The target is a low affinity immunoglobulin epsilon Fc receptor-like protein from Amphiura filiformis, or possibly one domain of it: MGNADMNTEVCNTFPTPIEARFIRIQPVGWNNHTSLRFEILKCKGTCSGNWTYYDDACYYVNTTLMLFDEAVSMCESMGTILTSIHTQAENDFVQSMKIGIEAWIGLHDRTQEGVFEWLDETQTSYFRWSTYQPNNANGGQDCVNMLYTGGWADQPCATFESGAICKKIADQTIY

The starting design is a 65-residue minibinder: QSREVYYTIINITNESKTDGWALLEIEYITNDSDDTYYEYLRIDAGEKESLLIRSYDEDLEIVIN

Folding the sequences together gives this model.
């Protein structure tokens, strides 16, 4: 955790959130007069500049054609990482925002052939391979890009050029 | 298309000398249906507990009884 403003620190220090649209809090016990004090703070995520907000994260599209490791370095230069994708809804969002290009995403099997993993170390349980993908055409370390259609394909990491999509957690501030 | 996520922090302080409990009734929406579940939250005398609520509605409905 770097230097965050006071509002960001308050919003980012809690553990696992509860998913809800309604919550009732009912003190229980024999005492009808409770001494519980409640404080309610609201936080919302924001993205600055050229970043696009979706589901608590910010995404950035770079249309410059680059090799996979160039894309990794480009995202890292902004303190971010090539995007992971965990649901069909997230994939549809990324597809809609990348303005008709092909783009590197953070999926690869360079550590162990056939075992795909996200660079951001999040769990790999969702895949959106295009038809007949992955094909491992050159039999080696493969990096993954999103095609014009939103499906994924494995590509040669060292010779194939693509745009790139970076992702970061949205900043939370008291609202 | 963007999907707005809101966080609400509820801080609960037990200002009494007696340990206490709160029953939490929580509703959320999954795939066009509402689900409700219940949890007990223990709040020891003089302690503070914090709940972090994630929602897609800016105005999370909170009821304190």
């Amino acid at each position: 955790m770097g230097n965050a403003d006071m509002n960001t620190e308050v919003c980012n220090t809690f553990p696992t959130p509860i998913e809800a649209r309604f919550i009732r809090i009912q003190p229980v016990g024999w005492n009808n007069h409770t001494s519980l004090r409640f404080e309610i703070l609201k936080c919302k995520g924001t993205c600055s500049g050229n970043w696009t907000y979706y589901d608590d994260a910010c995404y950035y599209v770079n249309t410059t054609l680059m090799l996979f490791d160039e894309a990794v370095s480009m995202c890292e230069s902004m303190g971010t990482i090539l995007t992971s994708i965990h649901t069909q809804a997230e994939n549809d969002f990324v597809q809609s925002m990348k303005i008709g290009i092909e783009a590197w995403i953070g999926l690869h099997d360079r550590t162990q052939e056939g075992v795909f993993e996200w660079l951001d170390e999040t769990q790999t349980s969702y895949f959106r391979w295009s038809t007949y993908q992955p094909n491992n055409a050159n039999g080696g370390q493969d990096c993954v890009n999103m095609l014009y259609t939103g499906g994924w394909a494995d590509q040669p990491c060292a010779t194939f050029e693509s745009g790139a999509i970076c992702k970061k957690i949205a900043d939370q501030t008291i609202y | 298309q963007s999907r707005e996520v809101y966080y609400t922090i509820i801080n609960i302080t037990n200002e009494s000398k007696t340990d206490g409990w709160a029953l939490l009734e929580i509703e959320y929406i999954t795939n066009d249906s509402d689900d409700t579940y219940y949890e007990y939250l223990r709040i020891d005398a003089g302690e503070k507990e914090s709940l972090l609520i994630r929602s897609y509605d800016e105005d999370l409905e909170i009821v304190i009884n």

The site centres on target strands R21–V28 and L36–G45, which pair with binder strands through backbone hydrogen bonds. Target I23, I25, F38 and I40 form a hydrophobic patch, while R21, R24, R37, D55 and D56 offer charged partners. All structures and outcomes described here come from computation rather than measurement.

## Trial 1: E61D and I64K

In the starting design, E61 hydrogen-bonds through its backbone to target R21 and I23 and rests against F22, while binder I64 meets target F38. When E61D and I64K are introduced, predicted binding is essentially unchanged. Both replacements keep these contacts, lysine perhaps through its aliphatic stem. The starting design remains the current lead.

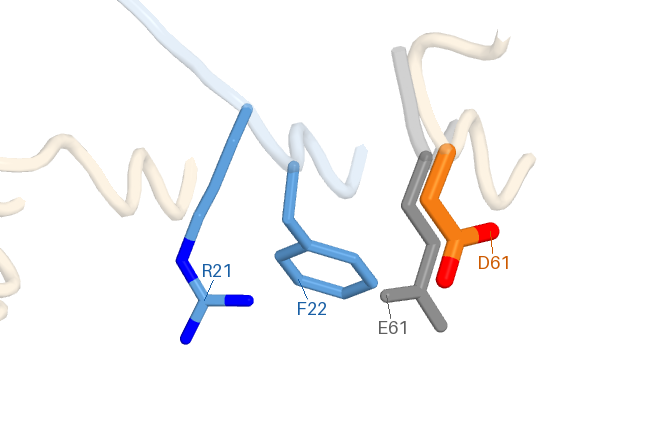
E61D beside target R21 and F22, with the old side chain gray, the new one orange and target residues blue. Only one of the repeated predictions is pictured each time, with dashes for its possible hydrogen bonds; the text follows the consensus of the predictions, so the two can differ.

## Trial 2: D34E and E61D

E61D now accompanies D34E, which lengthens an acid salt-bridged to target R21. Computed binding is about the same. The bridge survives, as do the contacts of position 61, suggesting that either acid fits at both sites.

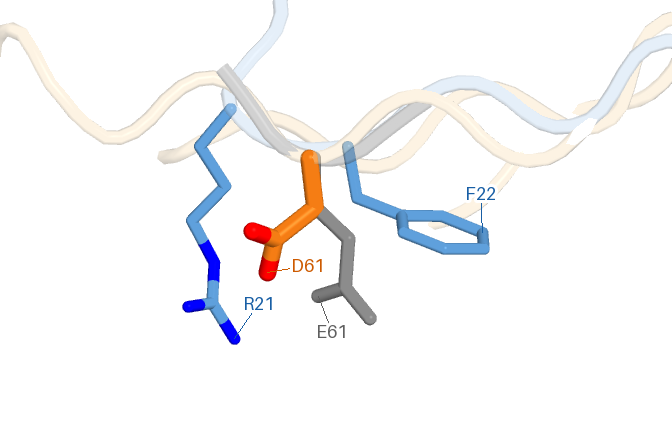
E61D with target R21 and F22.

## Trial 3: E4Q and E61P

E4Q neutralizes a loop residue that grazes target Y53, and E61P replaces the glutamate beside target F22. In silico, the pair looks like an upgrade, and it becomes the current lead. Q4 lies against target K44 and Y53 and hydrogen-bonds to Y53 and the G45 backbone. P61, lacking an amide hydrogen, loses the bond to target R21. The glutamine's contacts offer a plausible explanation, though neither edit is isolated.

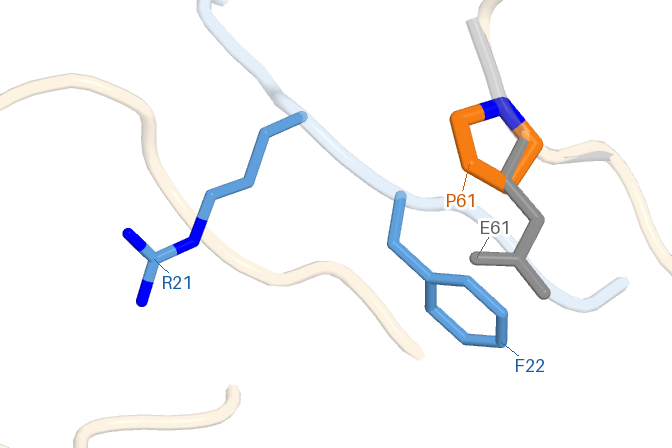
E61P with target R21 and F22.

## Trial 4: S2D and T18E

Binder S2 touches target Y53, and binder T18 only brushes target W30. Introducing S2D and T18E leaves predicted affinity about the same. E18 reaches target W30 and bonds to the N31 and N32 backbones, whereas D2 makes little contact, so gain and loss may cancel.

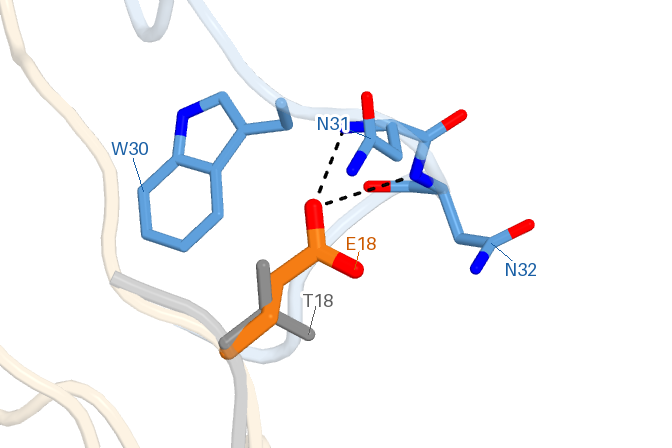
T18E with target W30, N31 and N32.

## Trial 5: E15Y and L51A

E15Y replaces a salt-bridge partner of target R37, and L51A trims a leucine at the fringe of target I18, I23 and I25. The pair is predicted to be neutral for binding. Y15 hydrogen-bonds to target R37 and keeps the backbone bond to S35, possibly offsetting the lost charge. A51 has no lasting target contact.

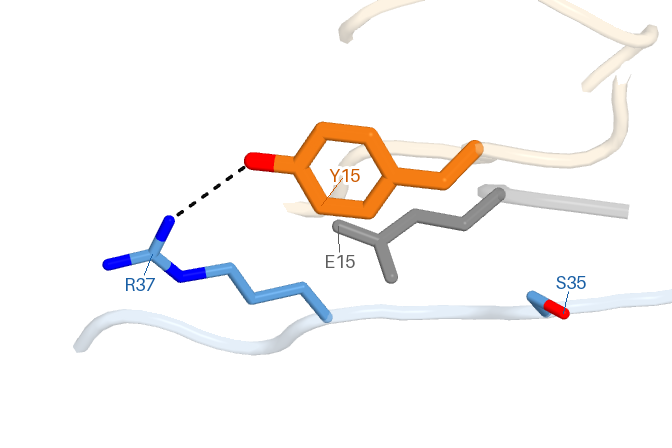
E15Y with target S35 and R37.

## Trial 6: I12T and I62V

Binder I12 sits against target I25, L36 and F38, and binder I62 against target I23 and I40. When I12T and I62V enter the current lead, modelled binding weakens. T12 leaves its hydrophobic partners to bond with the target S35 backbone, and V62 no longer reaches target I40. Poorer coverage of the patch is the likely cause, and either edit could contribute.

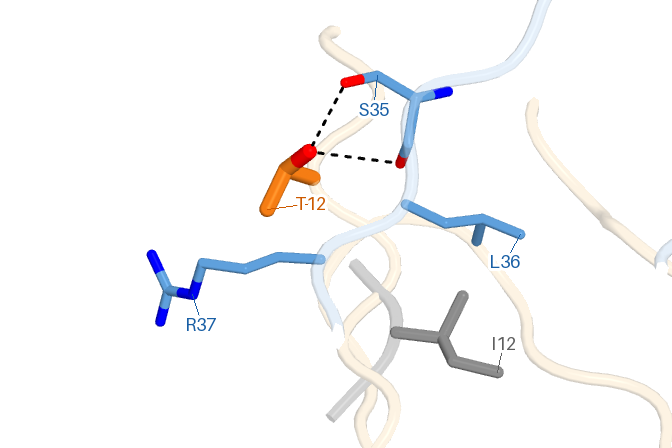
I12T with target S35, L36 and R37, the old binder laid onto the new pose.

## Trial 7: I12L and E25I

I12L reshapes the same hydrophobic contact, while E25I removes an acid that touches target F22 and pairs with R24. Predicted binding is largely unaffected. L12 retains only target F38, and binder I25 shifts to meet target Q26 and V28. These nonpolar contacts may be enough to make up for those lost.

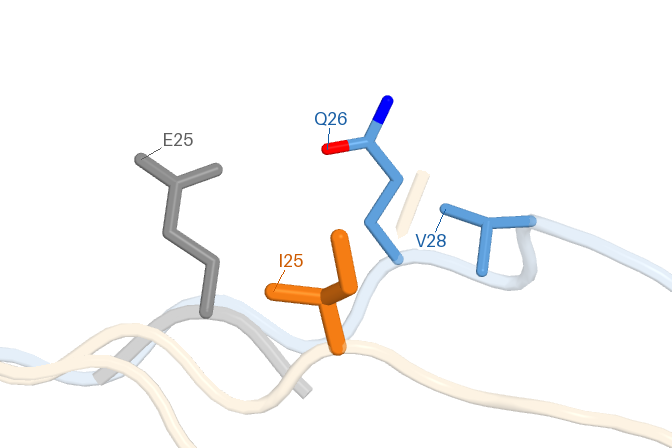
E25I with target Q26 and V28, the old binder laid onto the new pose.

## Trial 8: I9L and I29T

Binder I9 touches target V10 and pairs with the L41 backbone; binder I29 lies along target E19 and A20. Computationally, I9L with I29T looks like an even trade. L9 keeps its backbone bond and leans on target L41, while T29 bonds to the backbone of target R21 and F22. Continued strand pairing may explain the tolerance.

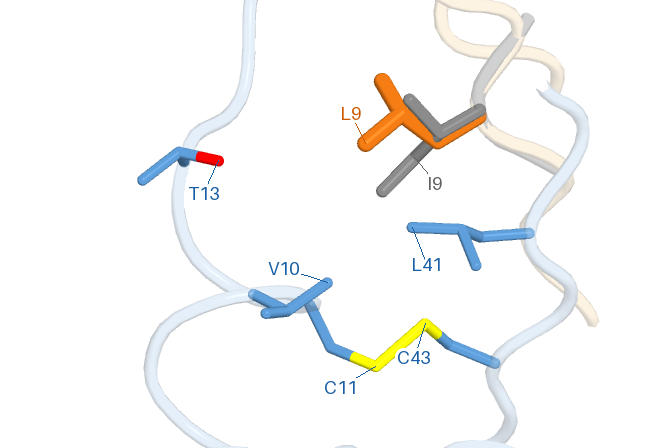
I9L with target V10, C11, T13, L41 and C43.

## Trial 9: Y6W and S55V

Binder Y6 rests on target K44 and Y175, while binder S55 scarcely reaches target A20. Introducing Y6W and S55V leaves expected affinity much as it is. W6 also covers target K42 and C43, and V55 stays peripheral. Binder E58 loses hold of target Y175, which may offset the larger ring's contacts.

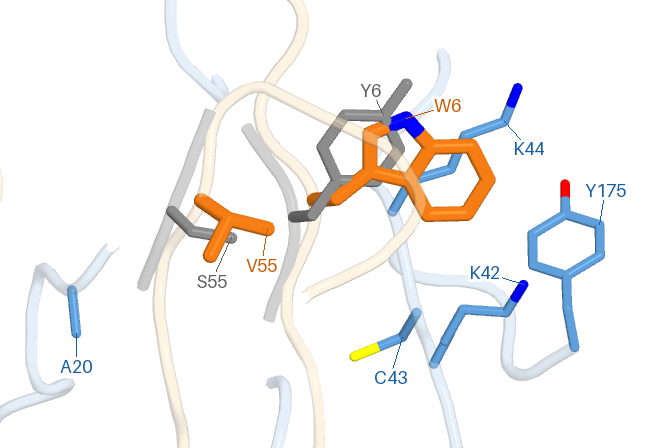
Y6W and S55V with target A20, K42, C43, K44 and Y175.

## Trial 10: A22L and E27D

A22L enlarges a residue that skims target I25 through V28, and E27D shortens an acid that bridges to target R21 and touches F22. The pair is favorable for predicted binding and is carried into the current lead. L22 settles against target I25 and P27, while D27 keeps its backbone bonds to target R21 and F22 without the salt bridge. Added hydrophobic burial is a plausible reason, but the aspartate may also help.

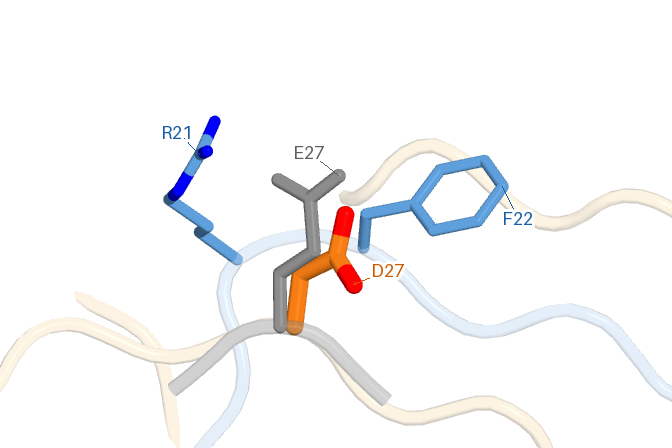
E27D with target R21 and F22.

## Trial 11: Y7L and T8I

Binder Y7 contacts target T13, P17, D56 and Q172, hydrogen-bonding to D56; binder T8 hardly engages target I40 through K42. When Y7L and T8I are introduced, predicted binding weakens. L7 keeps only the backbone bond to target C43, and I8 remains marginal. Losing the ring and its hydroxyl probably matters, although T8I cannot be excluded.

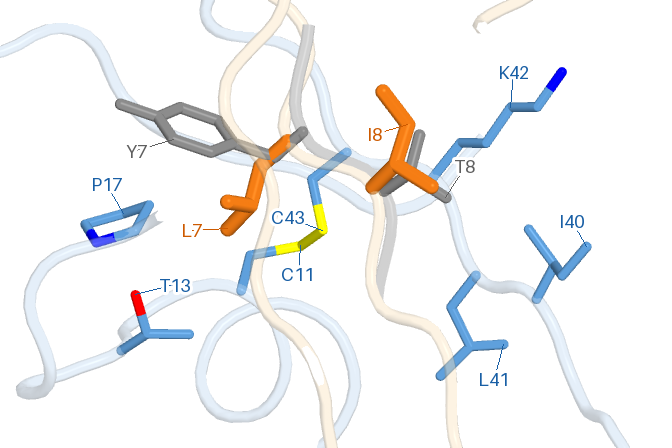
Y7L and T8I with target C11, T13, P17, I40, L41, K42 and C43.

## Trial 12: S55H and P61E

S55H alters the serine near target A20, and P61E restores the original glutamate beside target F22. Computed binding hardly changes. H55 stays at the margin, and E61 keeps the proline's contacts with target F22 and I23. This suggests that proline is dispensable and points indirectly to Q4 in trial 3.

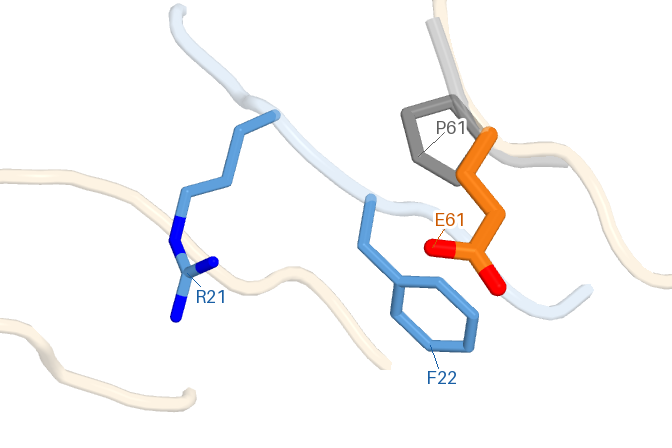
P61E with target R21 and F22.

## Trial 13: Q4T and L22I

Q4T shortens the residue bonded to target G45 and Y53, and L22I reshapes the one against target I25 and P27. In the model, this is a large downgrade. T4 still touches target Y53 but loses its hydrogen bonds and the K44 contact, while I22 exchanges target P27 for W30. Both β-branched replacements may lack the necessary reach or shape; their shares are unresolved.

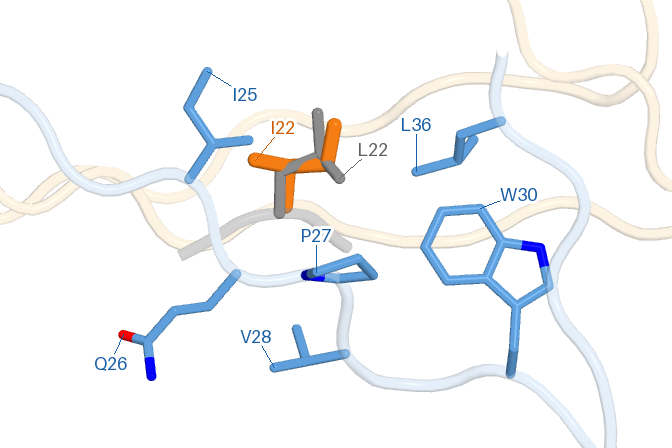
L22I with target I25, Q26, P27, V28, W30 and L36.

## Trial 14: S2K and I62W

Binder S2 now pairs with the target D55 backbone, and binder I62 meets target I23 and I40. Introducing S2K and I62W leaves predicted affinity essentially unchanged. K2 keeps the backbone bond, and W62 extends to target I25 and F38 as well. The patch seems to accept the bulk, but the contacts do not explain why it brings no gain.

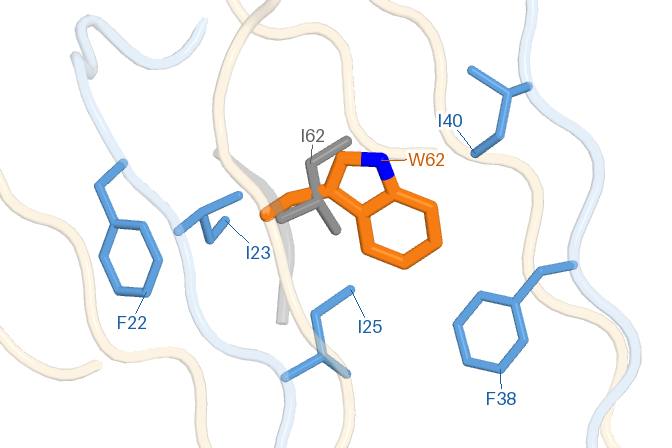
I62W with target F22, I23, I25, F38 and I40.

## Trial 15: R54K and S55H

R54K replaces an arginine salt-bridged to target E19 and D55, alongside S55H near target A20. The edits are neutral for modelled binding. K54 loses the bridges but still touches target P17 and bonds to the I18 and A20 backbones, while H55 engages little. Those bridges therefore appear to contribute little.

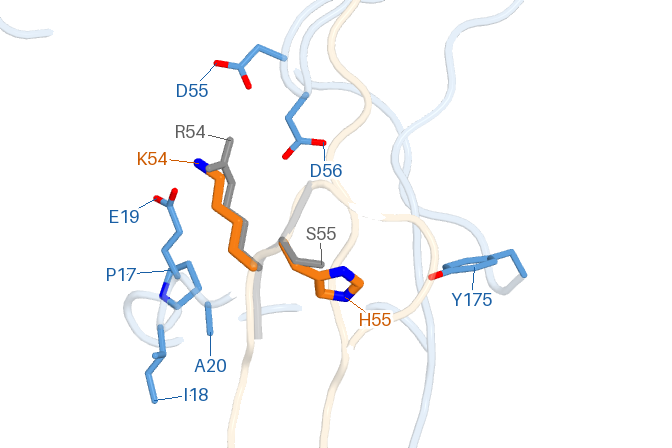
R54K and S55H with target P17, I18, E19, A20, D55, D56 and Y175.

## Trial 16: V5T and D27E

V5T adds polarity where valine lies against target D55 and D56, and D27E restores the longer acid beside target F22. Predicted binding suffers. T5 hydrogen-bonds to target Y53 and D56, and E27 regains the bridge to target R21, but binder Q4 loses its bond to target Y53. The new polar contacts may not repay that loss and the cost of shedding water.

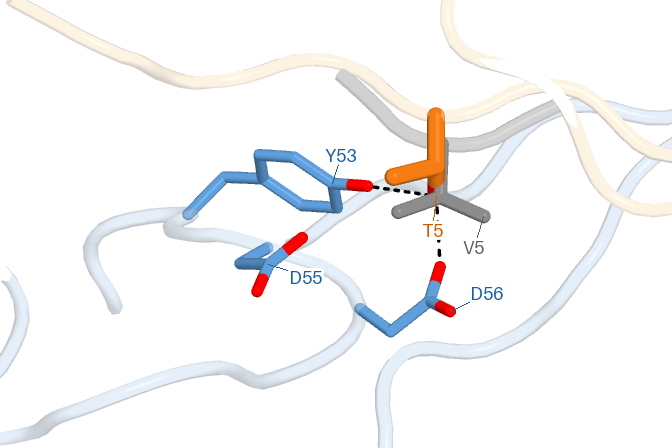
V5T with target Y53, D55 and D56.

## Trial 17: E25Q and D59Y

E25Q and D59Y remove acids paired with target R24 and K42, respectively. In silico, the change makes little difference. Q25 keeps only its backbone bond to target R24, and Y59 finds no stable partner, so neither salt bridge seems essential.

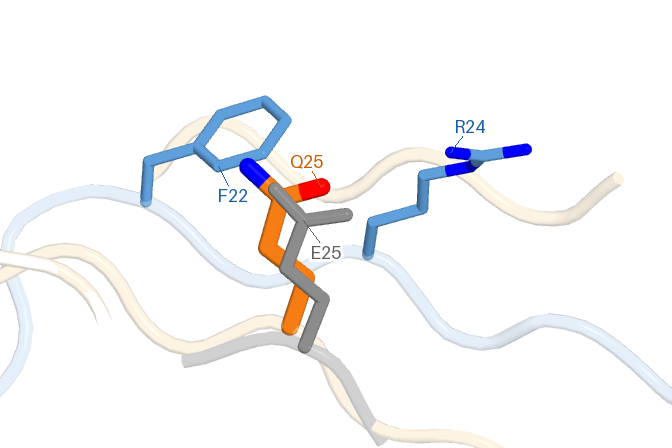
E25Q with target F22 and R24.

## Trial 18: I12E and Y37L

Binder I12 rests against target I25 and F38, while binder Y37 just grazes target I18. Introducing I12E and Y37L sharply decreases predicted affinity. E12 forms a salt bridge with target R37, L37 makes no lasting contact, and the pose shifts. A charge is probably ill suited to the hydrophobic patch, consistent with trial 6, though Y37L may contribute.

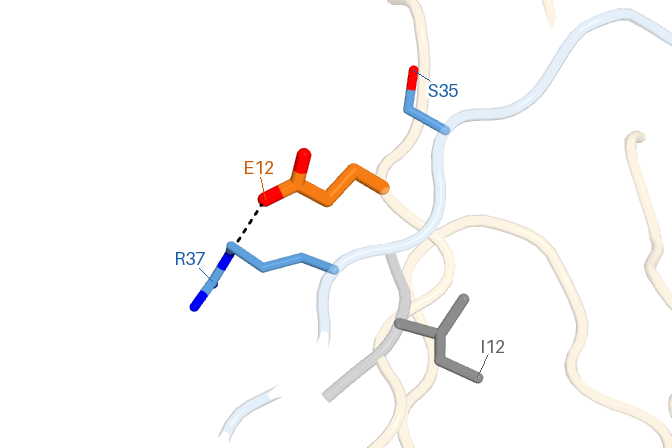
I12E with target S35 and R37, the old binder laid onto the new pose.

## Trial 19: E25K and E58S

E25K reverses the charge facing target R24, and E58S shortens a residue against target Y175. The pair is unfavorable for computed binding. K25 moves to target Q26 and V28, while S58 retains target Y175 and adds a backbone bond to K42. Isoleucine at position 25 moves similarly without penalty, so repulsion from target R24, or loss of the acid at 58, is a likelier cause than movement alone.

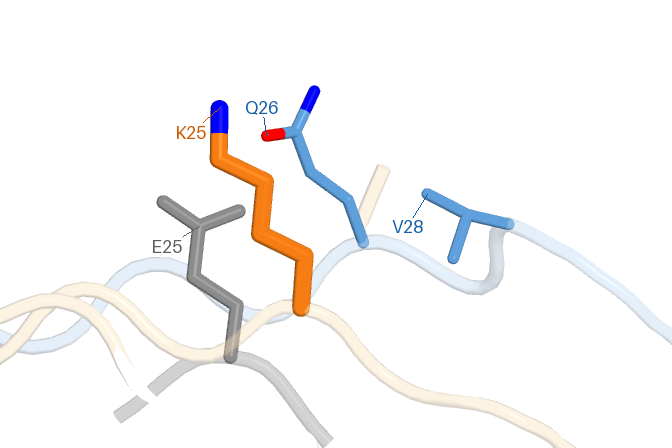
E25K with target Q26 and V28, the old binder laid onto the new pose.

## The resulting design

The best design comes from trial 10, carries E4Q, A22L, E27D and E61P, and is predicted to bind far better than the start, with a confidently modelled interface: QSRQVYYTIINITNESKTDGWLLLEIDYITNDSDDTYYEYLRIDAGEKESLLIRSYDEDLPIVIN

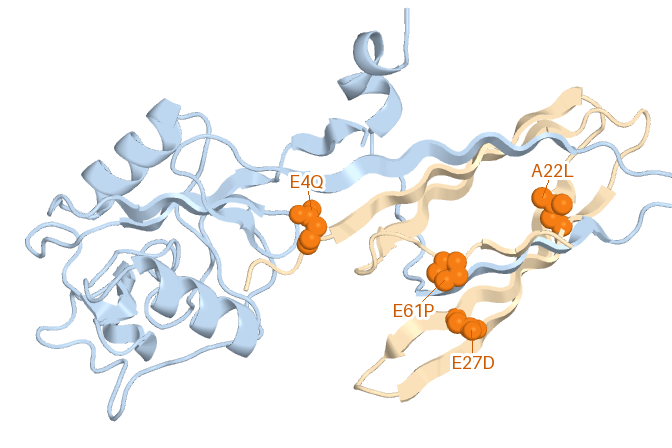
The final complex, with the target pale blue, the binder pale orange and side chains that differ from the start as orange spheres.

The predictions favor a binder that pairs its strands with the target's and covers the patch around target I23, I25, F38 and I40. Because edits come in pairs, preferences at single positions remain inferences. The binder fares best with glutamine at 4 to reach target G45 and Y53, tyrosine at 7 against target P17 and D56, isoleucine or leucine at 12, and leucine at 22 against target I25 and P27. Valine at 5, aspartate at 27 and a hydrophobic residue at least as large as isoleucine at 62 are also worth keeping.

Salt bridges from binder positions 15, 25, 54 and 59 appear replaceable, and extra contacts alone do not ensure a predicted gain. The predictions disfavor designs that place a polar or charged residue at 12, remove the ring at 7, combine β-branched residues at 4 and 22, or put lysine at 25 while removing the acid at 58.